Designing a nanobody against a structural protein

The target was a structural protein, or possibly one domain of it. The binding site spanned helices, strands and neighboring loops, with many hydrophobic side chains interspersed with charged and polar ones.

Target sequence: MARFDNAIALAKRLIKKNGQVVTLRGFSGTPAPDPNKPWKPGPNVPQDQPIEAVFLDYEQKYIDGELVRMGDQRVFMPADGLTVAPEVEGVILRGTETWKIVNVKPLAPNGQQIMYEIQVRQ

Starting nanobody: QVQLVESGGGLVQAGGSLRLSCAASGSLSDLFLVGWYRQAPGKQRELVAVISILGDTLYADSVEGRSTISSDNAKNTVYLQLSSLKPEDTAVYYCNALRFTDGGSSDDDDYWGQGTQVTVSS

Co-folded model of the target and the binder:
Amino acid sequence: MARFDNAIALAKRLIKKNGQVVTLRGFSGTPAPDPNKPWKPGPNVPQDQPIEAVFLDYEQKYIDGELVRMGDQRVFMPADGLTVAPEVEGVILRGTETWKIVNVKPLAPNGQQIMYEIQVRQ
Amino acid sequence: QVQLVESGGGLVQAGGSLRLSCAASGSLSDLFLVGWYRQAPGKQRELVAVISILGDTLYADSVEGRSTISSDNAKNTVYLQLSSLKPEDTAVYYCNALRFTDGGSSDDDDYWGQGTQVTVSS
Repeated sequence: MARFDNAIALAKRLIKKNGQVVTLRGFSGTPAPDPNKPWKPGPNVPQDQPIEAVFLDYEQKYIDGELVRMGDQRVFMPADGLTVAPEVEGVILRGTETWKIVNVKPLAPNGQQIMYEIQVRQ
Repeated sequence: QVQLVESGGGLVQAGGSLRLSCAASGSLSDLFLVGWYRQAPGKQRELVAVISILGDTLYADSVEGRSTISSDNAKNTVYLQLSSLKPEDTAVYYCNALRFTDGGSSDDDDYWGQGTQVTVSS
């Protein structure tokens, strides 16, 4: 458990050294607009937050055309400081590029969330 | 699950060199960090060197300039080259890996090898 303090620091340093700032777009519900109908929530709205992230290609041996497709990227991002966690169907905005999140793998030993690896697709 | 097997330890005279190997049972591209730690008799386990999935490295001050950590993805093996060995380098050396989960499970992401003894005589 305590040994992950060194891994957290190294992970943050690696992202800072190799990463770039991109936008993580999630969606969250809104409060019920009619107080007489509290069971009917408002629409989901986008929640944008800047994150530092590293993009890597998948090794060719993992590209099967079904689960991992050509052009998919692995994105590594720290977990701390997030207001909304990455979720499938969320979006990463990098410059003019829009990347859809198709898978999320947390690194959370003993429930301590350190990082996410997400799979993204244009 | 990932198995880590260390090898390359042994008895060596001061000023000599050793190369330690850490063979992983799976692909190194699934391991965010791979590191070497050591524990001398009566001391706490301490970091020696770490290599990340991006190839970034970190060395403890005690071995900087005398050690090199590297990876061979084709053999799924991480190496630690130690040179200019000193009696204070005598310890059991352990390989450690930090892996992302596949989601939903509470499996450990932190794997350790059994250790390999390095003994440096004067």

Residues are numbered sequentially along each chain, not by an antibody scheme. All structures and outcomes here were predicted computationally, and none was tested experimentally.

The starting nanobody used all three of its binding loops, CDR1, CDR2 and CDR3. Each round introduced mutations into the parent, meaning the best nanobody so far.

Round 1 made F100L in CDR3, where the phenylalanine lay against target F76, P106, L107, M115, Y116 and E117. The mutation was predicted to impair binding severely and was dropped. The nanobody could no longer be placed reliably on the target. Leucine is hydrophobic too, so the size and flat shape of the ring probably mattered.

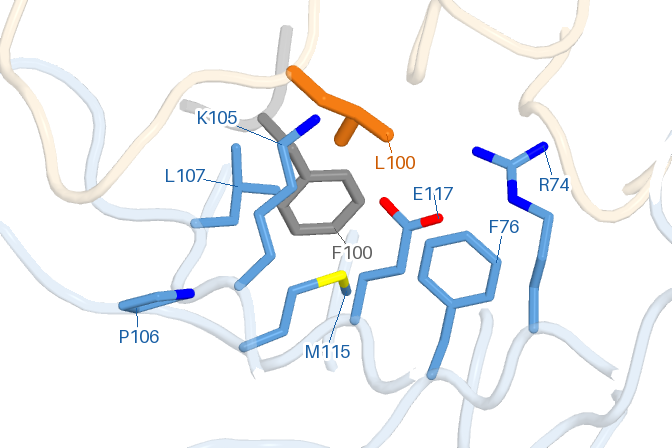
F100L, with the old side chain in gray, the new one in orange and target residues, including F76, L107 and M115, in blue. Dashes in these pictures mark polar contacts in a single prediction; the description keeps to bonds found in a majority of the models.

Round 2 tried L98V, changing a CDR3 leucine that touched target F4. This was computed to be unfavorable, and the leucine stayed. No dependable binding geometry emerged. Valine is shorter and branches nearer the backbone, so it may have fallen short of the target or altered the loop.

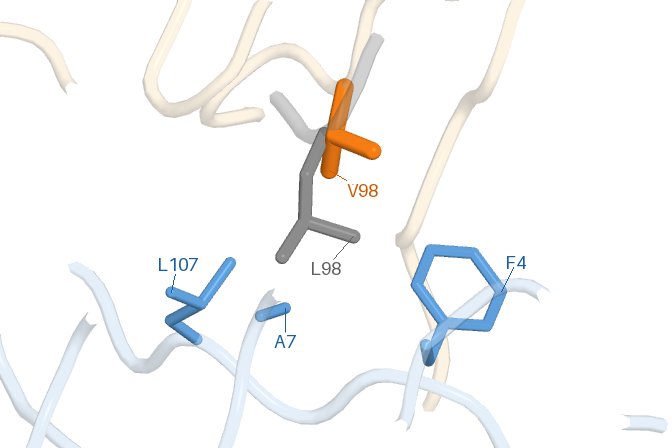
L98V beside target F4, A7 and L107.

Round 3 combined S52D and L58E in CDR2. The serine grazed target L14, and the leucine rested on target L10. Predicted binding was essentially unchanged, so the parent was retained. The new aspartate lay against target L14, while the glutamate kept the L10 contact and formed a salt bridge with target R13. The cost of drawing charged groups out of water may have offset these gains.

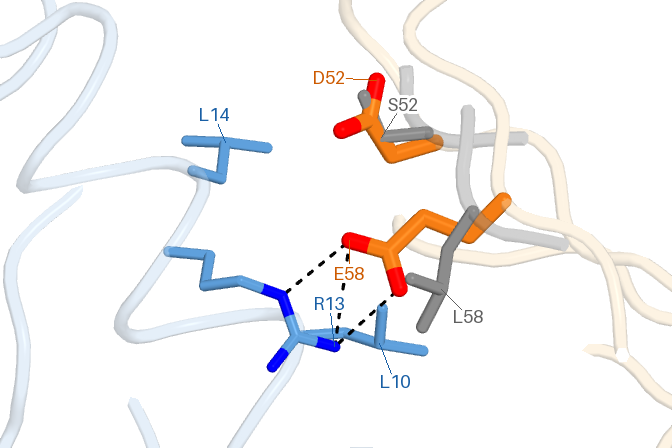
S52D and L58E with target L10, R13 and L14.

Round 4 introduced F100E, replacing the ring that sat among target F76, L107, M115 and their neighbors. It was expected to reduce affinity greatly and was discarded. The complex had no well-defined arrangement. A carboxylate probably suited this largely hydrophobic patch poorly, especially beside the negative charge of target E117.

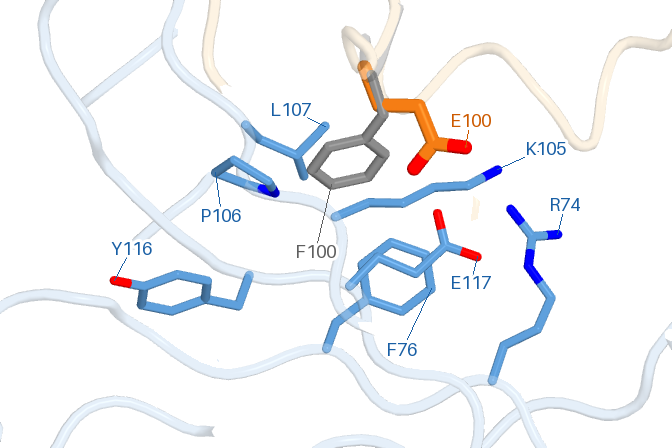
F100E near target F76, L107 and E117.

Round 5 paired D56E in CDR2 with D109Y in CDR3. Nanobody D56 touched target L14, formed a salt bridge with K17 and hydrogen-bonded to N18. Nanobody D109 touched target L107 and hydrogen-bonded to the backbone of A108. The pair was predicted to improve binding and entered the parent.

The glutamate kept the contacts with target L14 and K17 but lost the bond to N18. The tyrosine gave up the backbone bond and spread across target L107, A108 and P109, while nanobody S29 gained a hydrogen bond to target E59. Covering a nonpolar stretch with a ring plausibly helped, although neither mutation was tested alone.

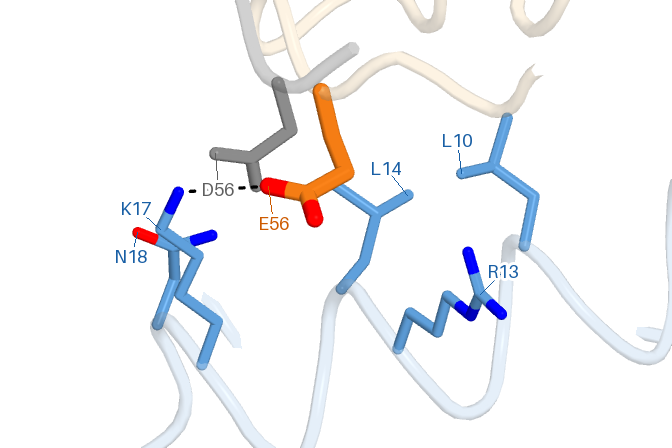
D56E alongside target L14, K17 and N18.

Round 6 made I53Y and T57Q in CDR2. The isoleucine had only marginal contact with target R74 and F76, as did the threonine with target R13. The combination was computed to be strongly unfavorable and was set aside. With no trustworthy placement of the nanobody, the cause remained unclear, though a bulky tyrosine may have crowded the interface.

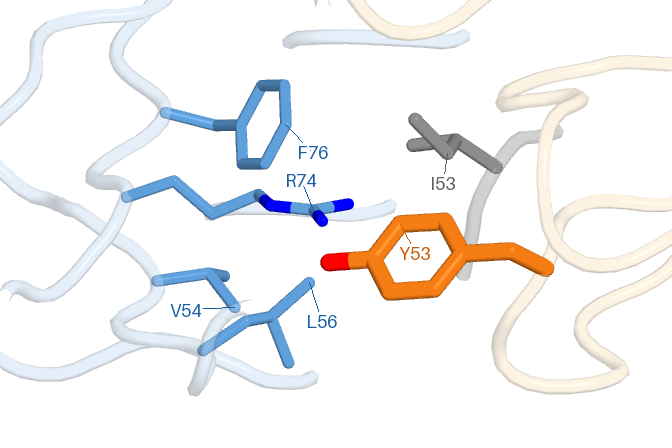
I53Y with target V54, L56, R74 and F76.

In round 7, Y109K replaced the tyrosine lying across target L107, A108 and P109. Lysine was expected to reduce affinity, so tyrosine remained. Of those contacts, only target P109 survived, suggesting that a flexible, charged chain covered this nonpolar surface less well than a ring.

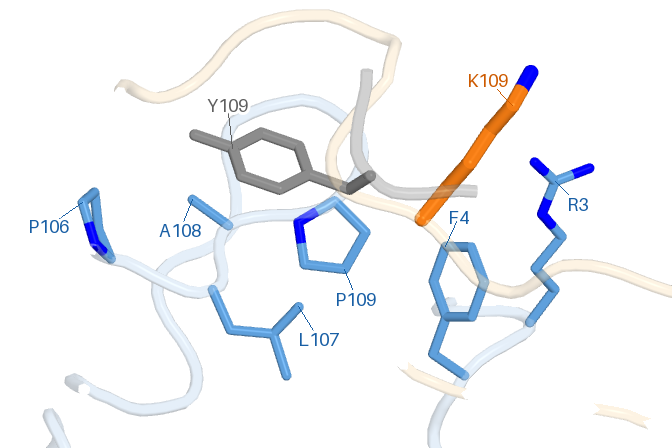
Y109K beside target L107, A108 and P109.

Round 8 brought together F32Q in CDR1 and Y109W. The phenylalanine contacted target A11, L107 and M115, and the tyrosine covered target L107 through P109. Together they were predicted to impair binding sharply, and neither was kept. The binding mode became uncertain. A polar glutamine may have left a hydrophobic gap, or tryptophan may have been too large, but the effects could not be separated.

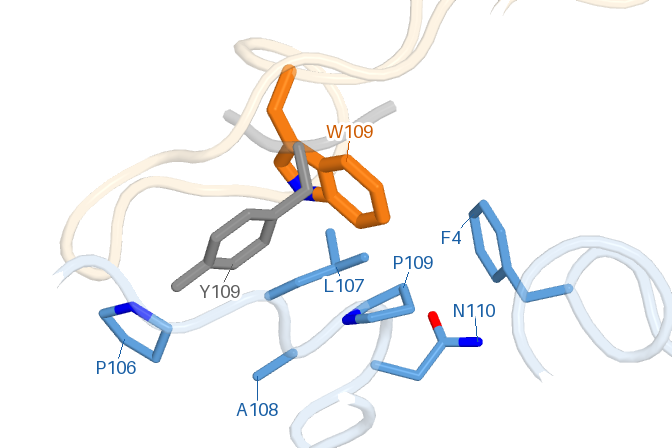
Y109W near target F4, L107, A108 and P109.

Round 9 tested I53V with F100G. The isoleucine skimmed target R74 and F76, whereas the phenylalanine nestled against target F76, K105 through L107, and M115 through E117. This variant was computed to be highly unfavorable and was abandoned. It yielded no reliable complex. Given the earlier mutations at nanobody position 100, losing the ring was the likelier cause, though valine may have contributed.

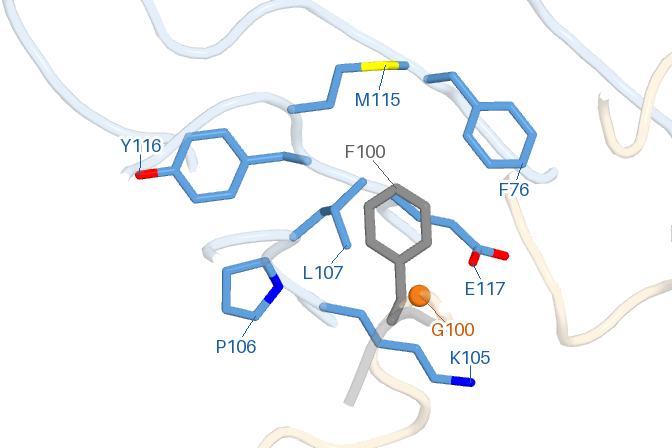
F100G laid onto the earlier design's pose, with target F76, L107, M115 and Y116.

Round 10 changed adjacent CDR3 residues with T101P and D102E. The threonine lightly brushed target K105 and P106, and the aspartate was just within reach of target N103, V104 and K105. These mutations were expected to enhance affinity, and both were carried forward. Proline settled against target L107, and glutamate formed a salt bridge with target K105. The longer acid probably reached the lysine more easily, and proline may have stiffened the loop, but their separate shares were unknown.

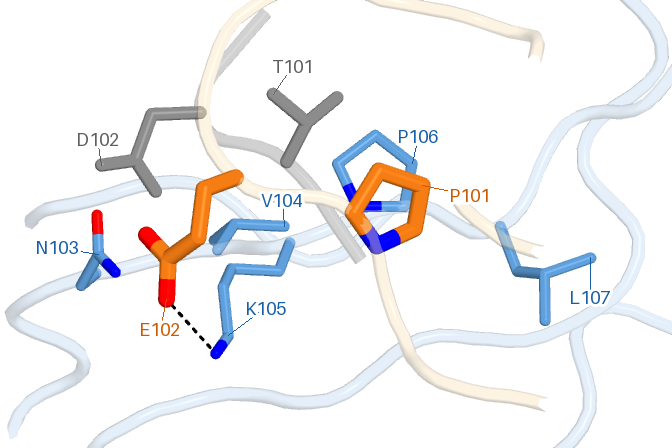
T101P and D102E alongside target K105, P106 and L107.

Round 11 made F100M, at a ring then contacting target F76, L107, M115, Y116 and E117. Methionine was predicted to impair binding greatly, and the parent stood. It still touched target L107, M115 and E117 but lost F76 and Y116. Even a long hydrophobic chain apparently could not fill the space as phenylalanine did.

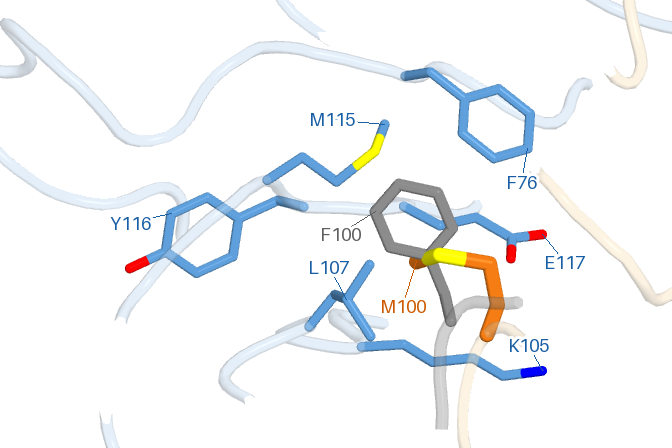
F100M among target F76, L107, M115 and Y116.

Round 12 tried P101F, replacing the proline next to target L107. The change was computed to be unfavorable and was not adopted. Phenylalanine only grazed target K105 and P106, although nanobody E102 gained packing against K105. The ring seemingly found no pocket to make up for the lost contact and backbone restraint of proline.

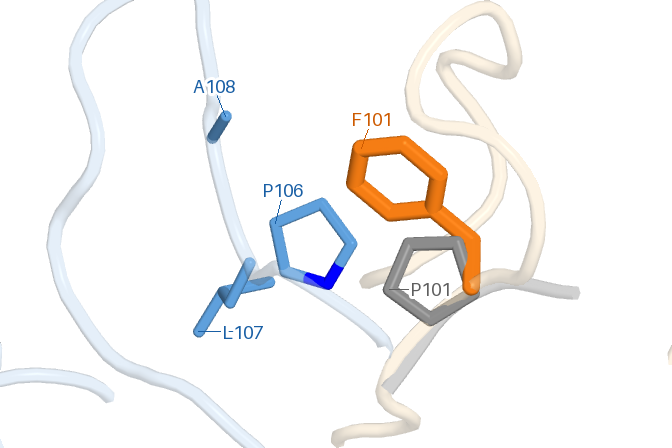
P101F with target P106, L107 and A108.

Round 13 introduced L31F in CDR1, where the leucine had no consistent contact with the target. It was predicted to improve binding and joined the parent. Phenylalanine made no lasting contact either, although nanobody Y109 now reached target I8. The contacts did not directly explain the gain; an effect on loop shape was one possibility.

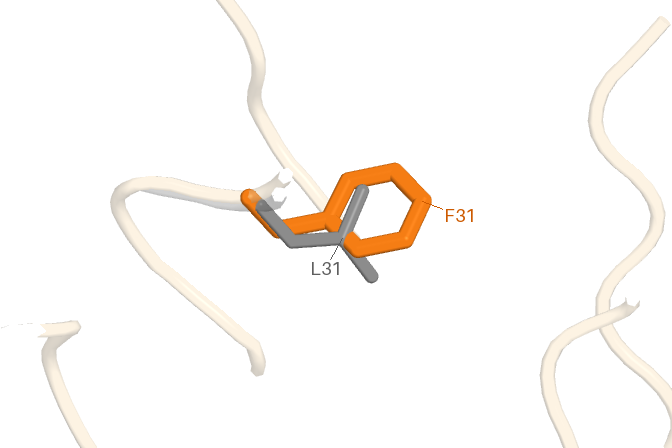
L31F, with no target residue near enough to be drawn.

Round 14 combined L58E and Y109D. The leucine rested on target L10, and the tyrosine on target I8, L107 and P109. The pair was expected to reduce affinity substantially and was rejected. Glutamate traded the L10 contact for a salt bridge with target R13, and aspartate retained only target L107. Nanobody E56 also lost a hydrogen bond to target N18 that had reappeared in the parent. Since L58E had been tolerated alongside S52D, suspicion fell mainly on the missing tyrosine, though the parents differed.

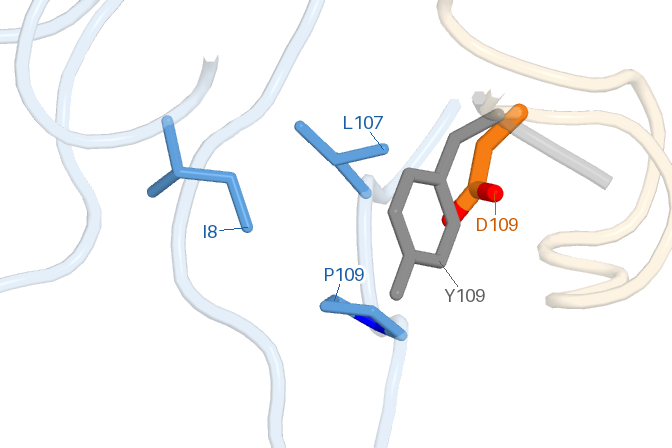
Y109D beside target I8, L107 and P109.

Round 15 made P101T and Y109D. In this parent the proline only skirted target K105, P106 and L107, while the tyrosine lay against target I8, L107 and P109. The result was computed to be strongly unfavorable, leaving the parent in place. Threonine made glancing contact with target K105 and P106, and aspartate again kept only L107.

The nanobody also shifted: its F32 exchanged target I15 for M115, its L33 lost target A11, and its L47 and F100 gained target N6 and P106, respectively. Losing the tyrosine may have loosened the interface, with a possible contribution from removing proline.

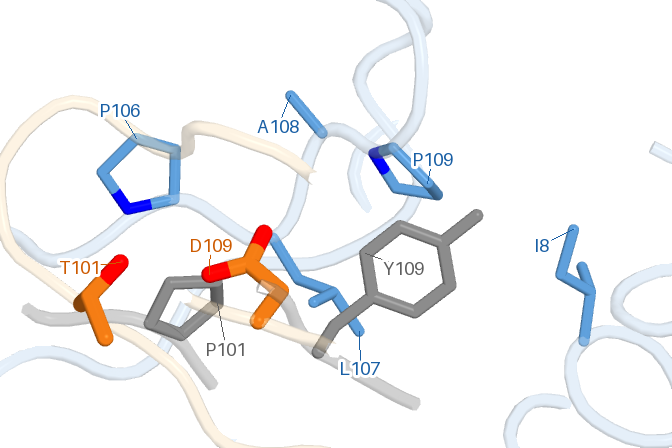
P101T and Y109D near target I8, P106, L107 and P109.

The best design overall came from round 13 and carried L31F, D56E, T101P, D102E and D109Y. It was predicted to bind far better than the starting nanobody, with moderate confidence in the modelled interface.

Final nanobody: QVQLVESGGGLVQAGGSLRLSCAASGSLSDFFLVGWYRQAPGKQRELVAVISILGETLYADSVEGRSTISSDNAKNTVYLQLSSLKPEDTAVYYCNALRFPEGGSSDDYDYWGQGTQVTVSS

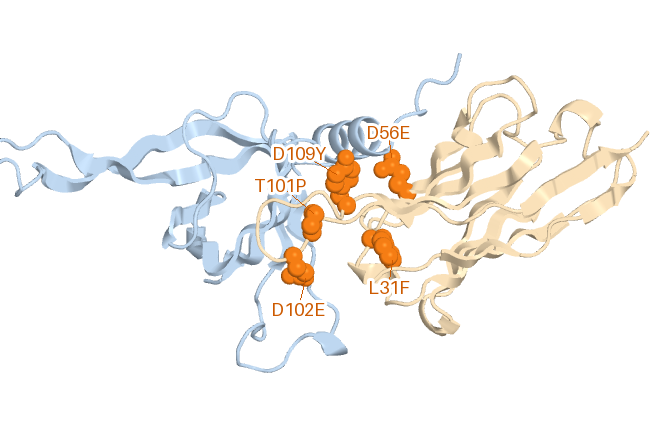
The final complex, with the target in pale blue, the nanobody in pale orange and side chains that differ from the start as orange spheres.

For this target, the predictions favored a hydrophobic center built around nanobody F100, facing target F76, L107, M115 and Y116, with tyrosine at 109 covering target I8, L107 and P109. Leucine was preferred to valine at nanobody position 98. Nanobody F32, L33 and L58 supplied further nonpolar contacts on the target's helix, and S27 and S29 hydrogen-bonded to target Y62, although none of these was mutated alone.

The predictions also favored glutamates at nanobody positions 56 and 102, reaching target K17 and K105, and proline at 101, each introduced as part of a pair, along with phenylalanine at 31. They argued against nonaromatic replacements at 100, charge at 109 and a bulky ring at 101, and gave no support for trading hydrophobic contact for an extra salt bridge.